# Antibody Fv variants against a Mor domain protein

The target is the Mor transcription activator domain-containing protein from the Brucella/Ochrobactrum group.

Target sequence: MRDESNSLITELIDLLGEDGLIQLADAHGGIRLYVPSPSNVGRSQLVDTLGFDIVNKLARRYGGDGFTVPLIRDMRARRDRDQGLSNAQIARRLGIREDAVEKIFNRSPVKYRPKKKDDRQIEMFPSE

Starting Fv, with each chain numbered sequentially: VH: QVQLVQSGAEVKKPGSSVKVSCKASGYTFTPLYISWVRQAPGQGLEWIGGIQPNDGHENYNAKFQGRVTITVDKSTTTAYMELSSLRSEDTAVYFCARLLYNPAPSVRRVWGQGTTVTVSS VL: DIQMTQSPSSLSASVGDRVTITCKASQSIGNYVAWYQQKPGKAPKFLIYANNSRGSGVPDRFSGSGSGTDFTLTISSLQPEDFATYFCQQPVEPPSTFGQGTKLEIK

Structure prediction before any mutation:
């Protein structure tokens, strides 16, 4: 399986939406995830952390395979800022230093190339 | 369906240590963030600390810093909490739990059954 | 540390009643409050995260509201199994702290 982090993130956004990807990363970020086959979704322990709908979507695309869940710290930090959390709170929740949170917010949001083409969208690649 | 199964009740003397285990059972999966919480008789819940197994990042309540160590054995999917220099005030039921902060409605928060630790002379 | 203060400490109600329990945080926590139900001798049971992220199997008679520092758990029509102690929690920063609890008793 060819698995590039930006390519995987784009694919997961297309499959789950941004909110679904954030939920996946909150629960399993940085961990190798083995995805159940579609017939085994209801028995999967992933339903305990992701819910049936997300696990079902993952199973249809990745069933019987796995991937390392991206951390997407930029997206998670910005979600928390939208909820009004301070840099210190965000740092503790993400397990990073407060100055690392400051750096996230001092740069432009990371843009990921969508897997599906929207005829009005311009593709952008994130800076490294 | 994951369950968190804790070790049995302990009776300890002041000044000693206790190590409580918390095994994730069911589907074989890398343990998620594990928190430890205690509840003294007739009292509320007090967070002790937690560990993220994938990178080993630990957080401790400052009240327990220096007396508590939280570890994970990934090969057995077991978390441990060791509390040293026990005092009578440490008598409580100790719980492990997956207390991830996640806004999604589907996240199942799982608690162990609790381990009673009694500290008496 | 963020203090979580619940009120009331105890509450008597009848089956079918609508009840509200409030929780106040000493600092803003966005909408990231969690609510738990605990019966004697049992581990807490997760009810709601944030405003309306109900746990699996939690009936829709349980609802949450609030943001910033002021939060409310509402049970719209009490059932016999709802008589328990309820706790709020802030999970946003260490040490994660809990309210002192609200004991809901049958009238």
């Amino acid at each position: 399986m060819r698995d590039e982090s930006n390519s995987l993130i784009t694919e997961l956004i297309d499959l789950l939406g941004e909110d679904g990807l954030i939920q996946l990363a909150d629960a399993h970020g940085g961990i190798r995830l083995y995805v159940p086959s579609p017939s085994n979704v209801g028995r999967s322990q992933l339903v305990d952390t992701l819910g049936f709908d997300i696990v079902n979507k993952l199973a249809r695309r990745y069933g019987g395979d796995g991937f390392t869940v991206p951390l997407i710290r930029d997206m998670r930090a910005r979600r928390d800022r939208d909820q009004g959390l301070s840099n210190a709170q965000i740092a503790r929740r993400l397990g990073i230093r407060e100055d690392a949170v400051e750096k996230i917010f001092n740069r432009s949001p990371v843009k990921y190339r969508p897997k599906k083409k929207d005829d009005r969208q311009i593709e952008m690649f994130p800076s490294e | 369906q994951v369950q968190l199964v804790q070790s049995g009740a302990e009776v300890k003397k002041p000044g000693s240590s206790v190590k409580v285990s918390c095994k994730a059972s069911g589907y074989t999966f890398t343990p998620l963030y594990i928190s430890w919480v205690r509840q003294a008789p007739g009292q509320g819940l007090e967070w002790i600390g937690g560990i993220q197994p994938n990178d080993g990042h630990e957080n401790y309540n400052a009240k327990f810093q220096g007396r508590v160590t939280i570890t994970v054995d990934k090969s057995t999917t077991t978390a441990y909490m060791e509390l040293s220099s026990l005092r009578s005030e440490d008598t409580a039921v100790y719980f492990c739990a997956r207390l991830l902060y996640n806004p999604a409605p589907s996240v199942r928060r799982v608690w162990g059954q609790g381990t009673t630790v009694t500290v008496s002379s | 540390d963020i203090q979580m203060t619940q009120s009331p400490s105890s509450l008597s109600a009848s089956v079918g009643d609508r009840v509200t329990i409030t929780c106040k945080a000493s600092q803003s926590i966005g909408n990231y409050v969690a609510w738990y139900q605990q019966k004697p001798g049992k581990a807490p049971k997760f009810l709601i995260y944030a405003n309306n992220s109900r746990g699996s199997g939690v009936p829709d008679r349980f609802s949450g509201s609030g943001s910033g520092t002021d939060f409310t758990l509402t049970i719209s029509s009490l059932q016999p199994e709802d008589f328990a102690t309820y706790f709020c929690q802030q999970p946003v920063e260490p040490p994660s702290t809990f309210g002192q609890g609200t004991k809901l008793e049958i009238k």

All structures and outcomes here are computed predictions, and none has been tested by experiment.

1. VH Asn102, in CDR-H3, rests against target Asp26. What does N102R do? The swap is computed to be unfavorable, so the starting design remains the template, the best design so far on which each variant is built. The variant cannot be placed reliably on the target. Arginine might seem a natural partner for aspartate, but it may be too long for this spot.

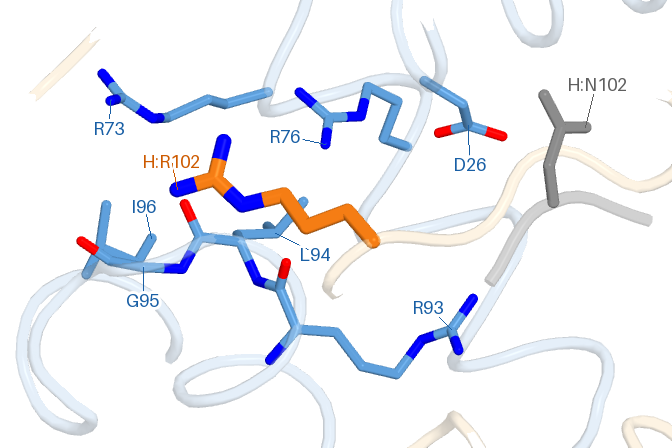
VH N102R laid onto the template's pose near target Asp26, Arg73, Arg76 and Arg93, with the old side chain gray, the new one orange and target residues blue. In every panel, a dashed line is a polar contact in that particular model; some don't hold up in repeat predictions, and the text doesn't count them.

2. VH Ser106, also in CDR-H3, hydrogen-bonds to target Gln23 and the backbone of target Leu50. How does S106G fare? It is computed to be favorable and becomes the template. Glycine only grazes target Gly51, while VH Val107 gains contact with target Leu50 and VH Arg108 loses a backbone hydrogen bond to target Asp48. Glycine's flexibility may let the loop settle in a way that outweighs the lost bonds.

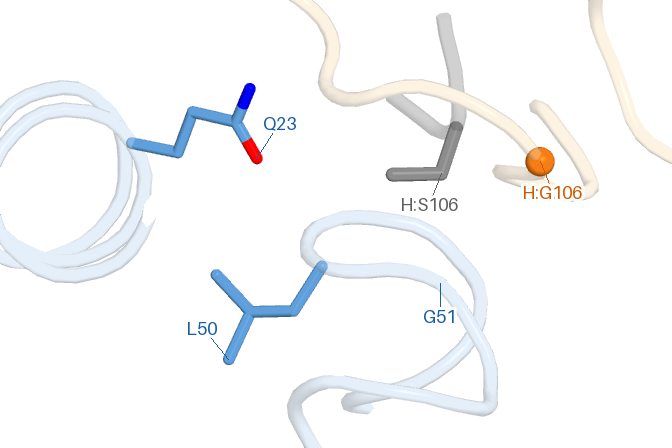
VH S106G with target Gln23, Leu50 and Gly51.

3. VL Gly30, in CDR-L1, brushes target Gln83 and Leu85. What happens when G30Y puts a ring there? The result is computed to be strongly unfavorable, and glycine stays. No dependable binding pose emerges, perhaps because the large, rigid ring cannot fit at this part of the interface.

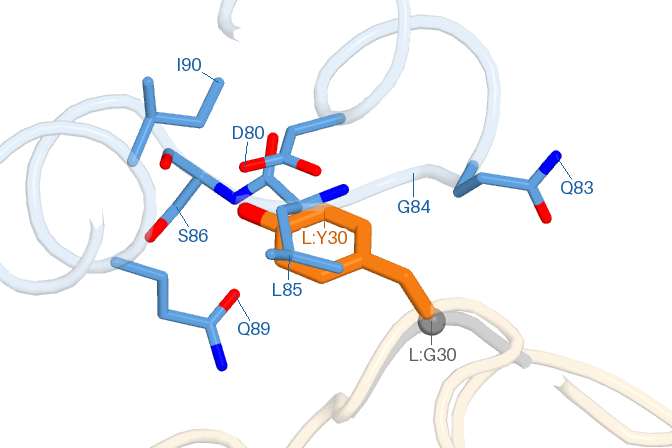
VL G30Y laid onto the template's pose near target Gln83, Gly84 and Leu85.

4. VH Val107, in CDR-H3, lies against target Thr49 and Leu50. What comes of V107S? Computed to be favorable, this swap is carried forward. Serine keeps only the Thr49 contact. Elsewhere, VL Val92 meets target Arg93 and VH Tyr27 leaves target Arg43. A smaller, polar side chain may sit more comfortably beside the target's threonine.

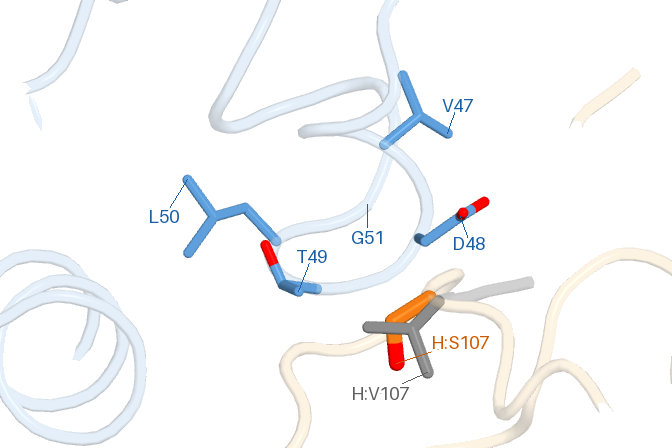
VH V107S with the target stretch from Val47 to Gly51.

5. VH Phe29, in CDR-H1, has no consistent contact with the target. What is the effect of F29K? This variant is computed to be favorable and takes over as the template. The pose shifts, and the backbones of VH Lys29 and Thr30 hydrogen-bond to target Gln45. VH Thr28 reaches target Asn40 and VH Pro105 reaches target Gln23, while VH Asn102 loses a hydrogen bond to target Asp26 and VH Val110 leaves target Asp48. Since lysine bonds through its backbone, the benefit may come from a repositioned loop more than from the charge.

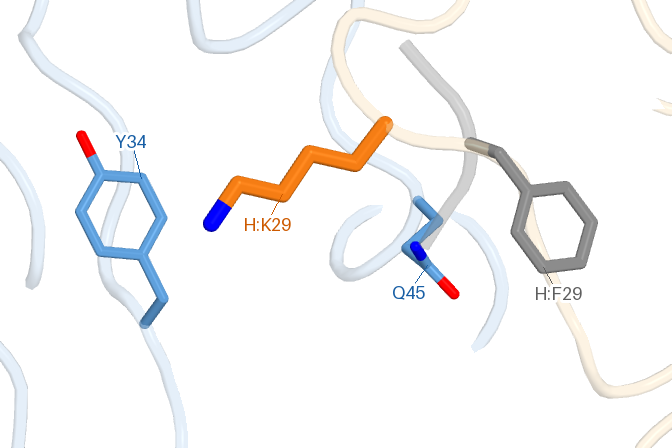
VH F29K near target Tyr34 and Gln45, with the earlier binder laid onto the variant's pose.

6. VH Gly26, in CDR-H1, makes glancing contact with target Arg43. How does an acid do here, in G26D? It is computed to be highly unfavorable and is not kept. Although a salt bridge looks possible, the prediction finds no convincing pose. The loop may need a backbone shape that glycine adopts more easily.

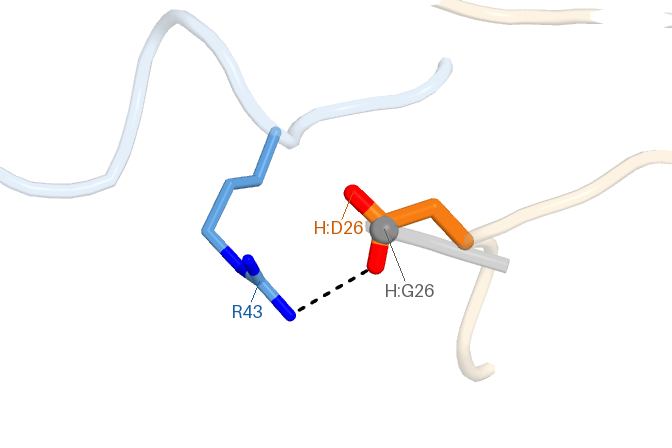
VH G26D with target Arg43.

7. VH Arg98, at the base of CDR-H3, presses against target Asp48 and forms a salt bridge with it. What follows from R98N? The swap is computed to be strongly unfavorable, and the template stands. Asparagine merely skims target Thr49. The shifted pose gains some contacts, including a hydrogen bond from VH Asn102 to target Asp26, but VH Tyr27 loses its hold on target Asp48. A short, neutral side chain probably cannot replace the charge pair.

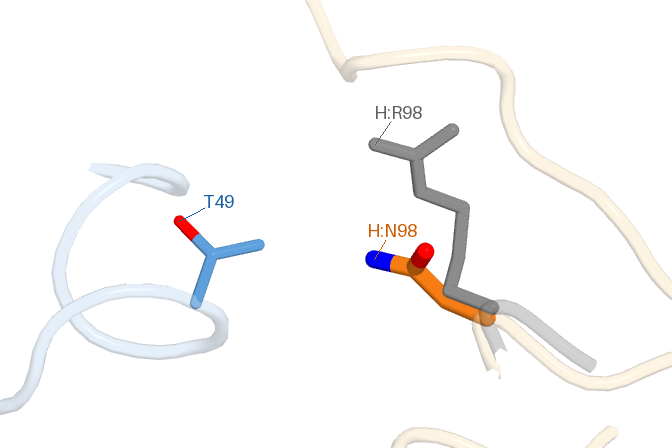
VH R98N near target Thr49, with the template laid onto the variant's pose.

8. VH Ser107 sits against target Thr49. How does the somewhat larger side chain of S107N compare? Asparagine is computed to be unfavorable, so serine is retained. The Thr49 contact persists, but VH Thr30 loses its backbone hydrogen bond to target Gln45. The added bulk may nudge the binder enough to disturb CDR-H1.

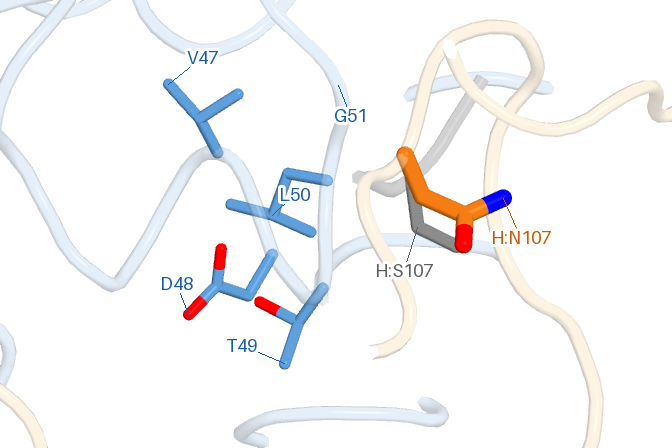
VH S107N with target Thr49 and its neighbors.

9. VH Arg108, in CDR-H3, hydrogen-bonds to the backbones of target Gly42, Ser44 and Val47, lies against Val47 and Asp48, and forms a salt bridge with Asp48. What does R108M do? It is computed to be very unfavorable and is set aside. The binder adopts a different pose in which methionine has no lasting target contact. Methionine offers length without arginine's charge or side-chain hydrogen bond donors, which probably anchor this region.

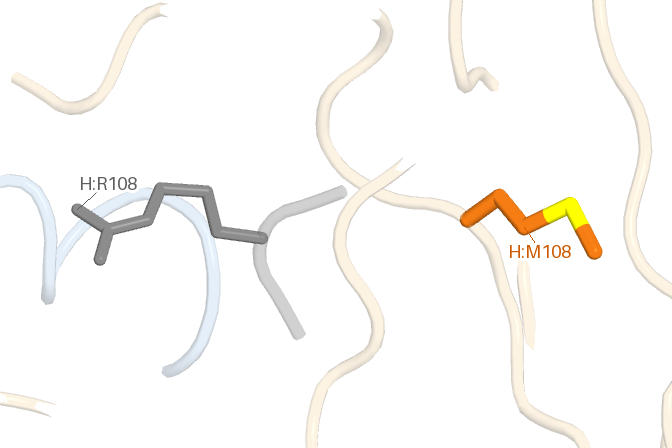
VH R108M, with the template laid onto the variant's pose and no target residues drawn.

10. VL Gly30 still lightly touches target Gln83 and Leu85. What about G30L? This swap is computed to be roughly neutral, and the template keeps glycine. Leucine nestles against both target residues, but VL Tyr32 loses its contacts with them and its hydrogen bond to target Asp80. One set of contacts seems to be traded for another, and the site apparently accepts leucine more readily than a tyrosine ring.

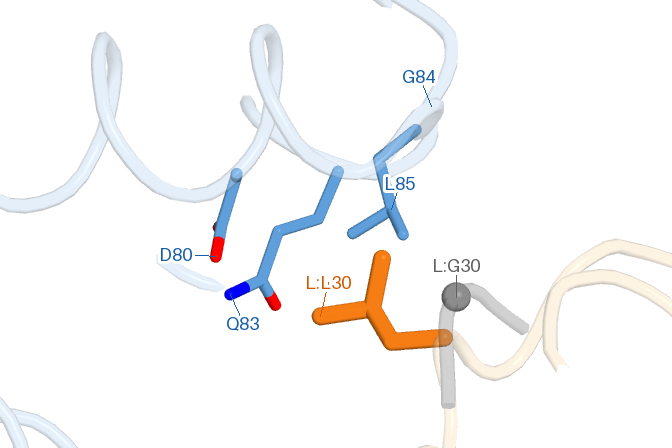
VL G30L with target Asp80, Gln83, Gly84 and Leu85.

11. VL Glu93, in CDR-L3, hydrogen-bonds to target Gln89 and forms a salt bridge with target Arg92. How does E93W turn out? Tryptophan is computed to be strongly unfavorable, so glutamate stays. The variant's position on the target is uncertain. The lost charge pair, the added bulk or both could be responsible.

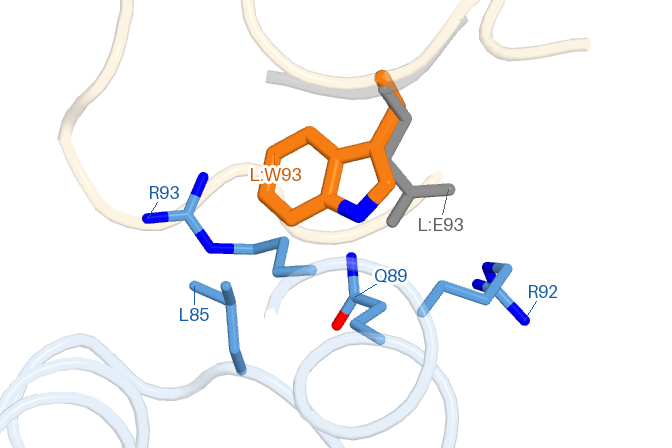
VL E93W laid onto the template's pose near target Leu85, Gln89, Arg92 and Arg93.

12. VH Arg98 pairs with target Asp48 in the template. What if R98L makes it hydrophobic? The change is computed to be highly unfavorable and is dropped. No well-defined complex is predicted. Leucine has no charge to offer the aspartate, and nonpolar surface is apparently no substitute.

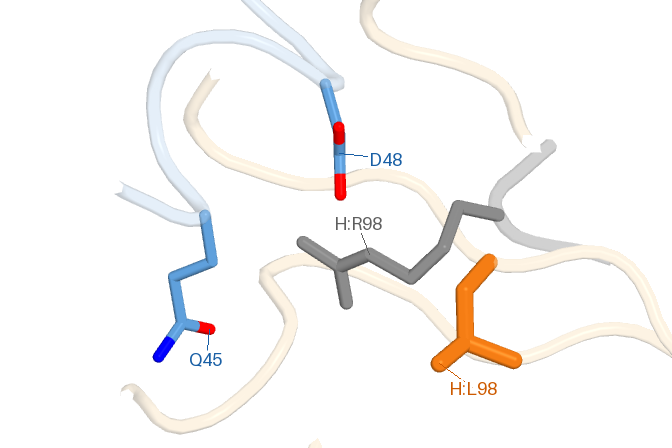
VH R98L laid onto the template's pose near target Gln45 and Asp48.

13. VH Arg108 combines a salt bridge to target Asp48 with hydrogen bonds to the nearby target backbone. What is the result of R108K, which keeps the charge? It is computed to be unfavorable, though less so than methionine, and arginine remains. Lysine only grazes target Val47 and Asp48. As the pose shifts, VH Val2 and Ser25 reach target Gln45, and VH Tyr27 trades its hydrogen bond to target Asp48 for a backbone bond to target Arg43. Charge alone seems insufficient, probably because arginine's broad guanidinium group can bond to several partners at once.

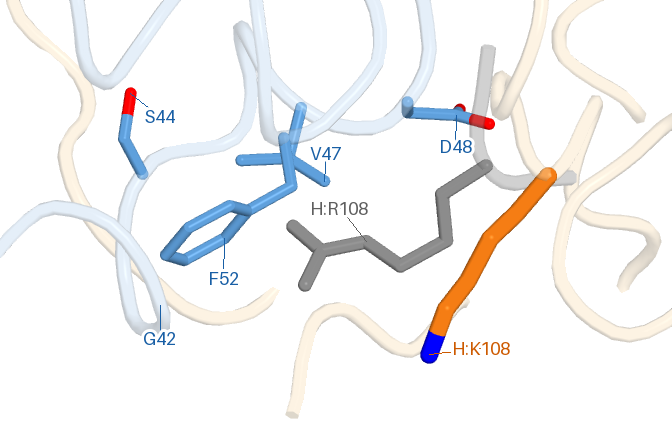
VH R108K with target Gly42, Ser44, Val47, Asp48 and Phe52.

14. VL Ile29, in CDR-L1, just reaches target Leu85. How does I29M compare? It is computed to make little difference, and the template is unchanged. Methionine has only faint contact with target Leu85 and Gln89, so neither hydrophobic side chain appears to contribute much to the interface.

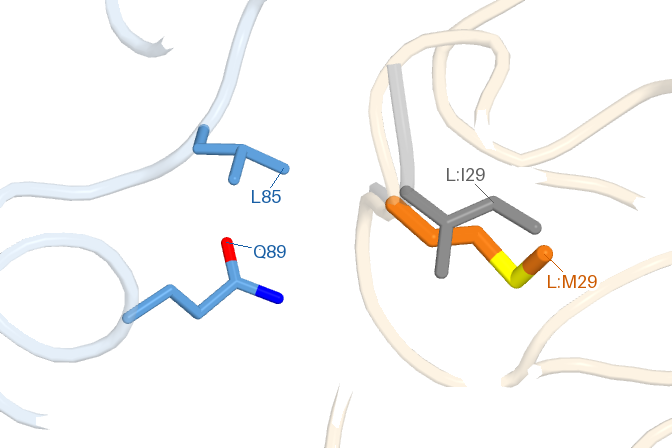
VL I29M with target Leu85 and Gln89.

15. VH Arg98 still forms its salt bridge with target Asp48. What happens with the small hydroxyl side chain of R98S? This variant is computed to be strongly unfavorable and is not adopted. It has no reliable pose. Serine, like asparagine and leucine, lacks both the reach and the positive charge that this position seems to need.

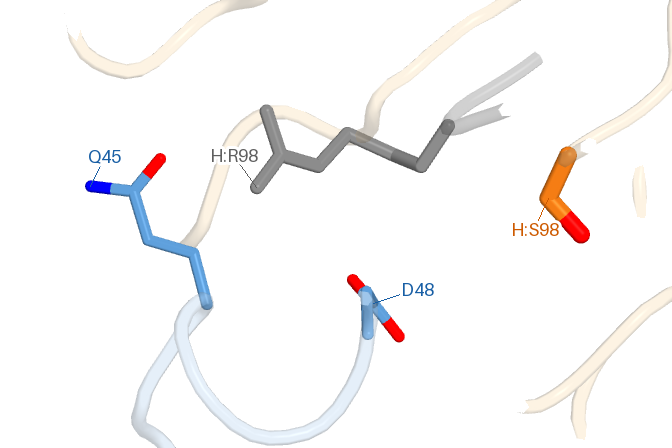
VH R98S with target Gln45 and Asp48.

16. VH Ser107 rests on target Thr49. What does the aromatic swap S107Y bring? It is computed to be very unfavorable, and serine stays. Tyrosine still meets Thr49, but the pose shifts. The backbones of VH Gly26 and Thr28 gain hydrogen bonds to target Gln45, while VH Tyr27 lets go of target Asp48 and VH Val2 leaves target Arg43. The ring probably needs more room than the template's pose allows.

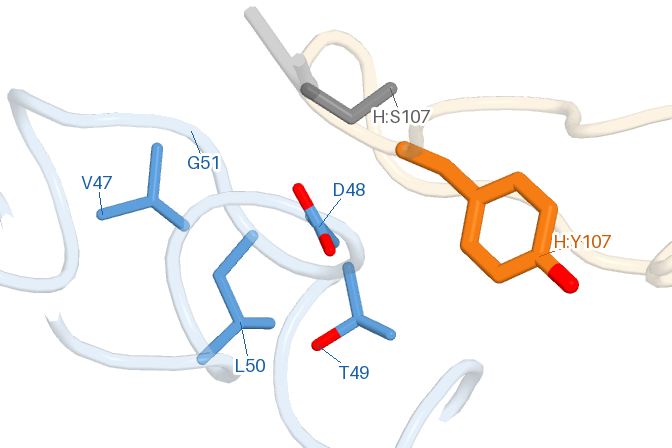
VH S107Y with the target stretch from Val47 to Gly51.

The best design overall is variant 5, which carries VH F29K/S106G/V107S and an unchanged VL. Together, these swaps are computed to be strongly favorable relative to the start, and the interface is predicted with confidence.

Final sequence: VH: QVQLVQSGAEVKKPGSSVKVSCKASGYTKTPLYISWVRQAPGQGLEWIGGIQPNDGHENYNAKFQGRVTITVDKSTTTAYMELSSLRSEDTAVYFCARLLYNPAPGSRRVWGQGTTVTVSS VL: DIQMTQSPSSLSASVGDRVTITCKASQSIGNYVAWYQQKPGKAPKFLIYANNSRGSGVPDRFSGSGSGTDFTLTISSLQPEDFATYFCQQPVEPPSTFGQGTKLEIK

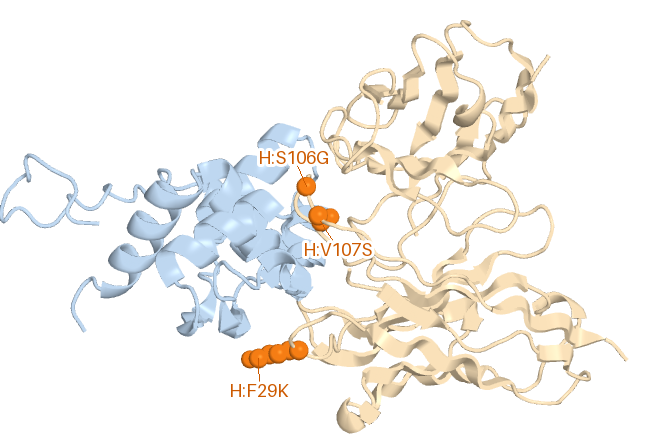
The final complex, with the target pale blue, the binder pale orange and the positions changed by VH F29K/S106G/V107S as orange spheres.

Against this target, the predictions favor a binder that holds target Asp48 with arginines at both VH 98 and VH 108, supported by VH Tyr27. VH Arg108 also bonds to the target backbone, and even lysine falls short there. On the VL side, they favor keeping the acidic Glu93 opposite target Gln89 and Arg92. VL Tyr32 covers target Asp80, Gln83 and Leu85, although leucine at VL 30 can take over some of that contact with little net change.

Around these anchors, the predictions favor small residues in CDR-H3, with glycine at VH 106 and serine at VH 107. They also prefer lysine to phenylalanine at VH 29, where the CDR-H1 backbone meets target Gln45. They argue against replacing either anchoring arginine, enlarging VH 107, or introducing aspartate at VH 26, arginine at VH 102, tyrosine at VL 30 or tryptophan at VL 93. A nearby opposite charge on the target is not reason enough to add a charged side chain.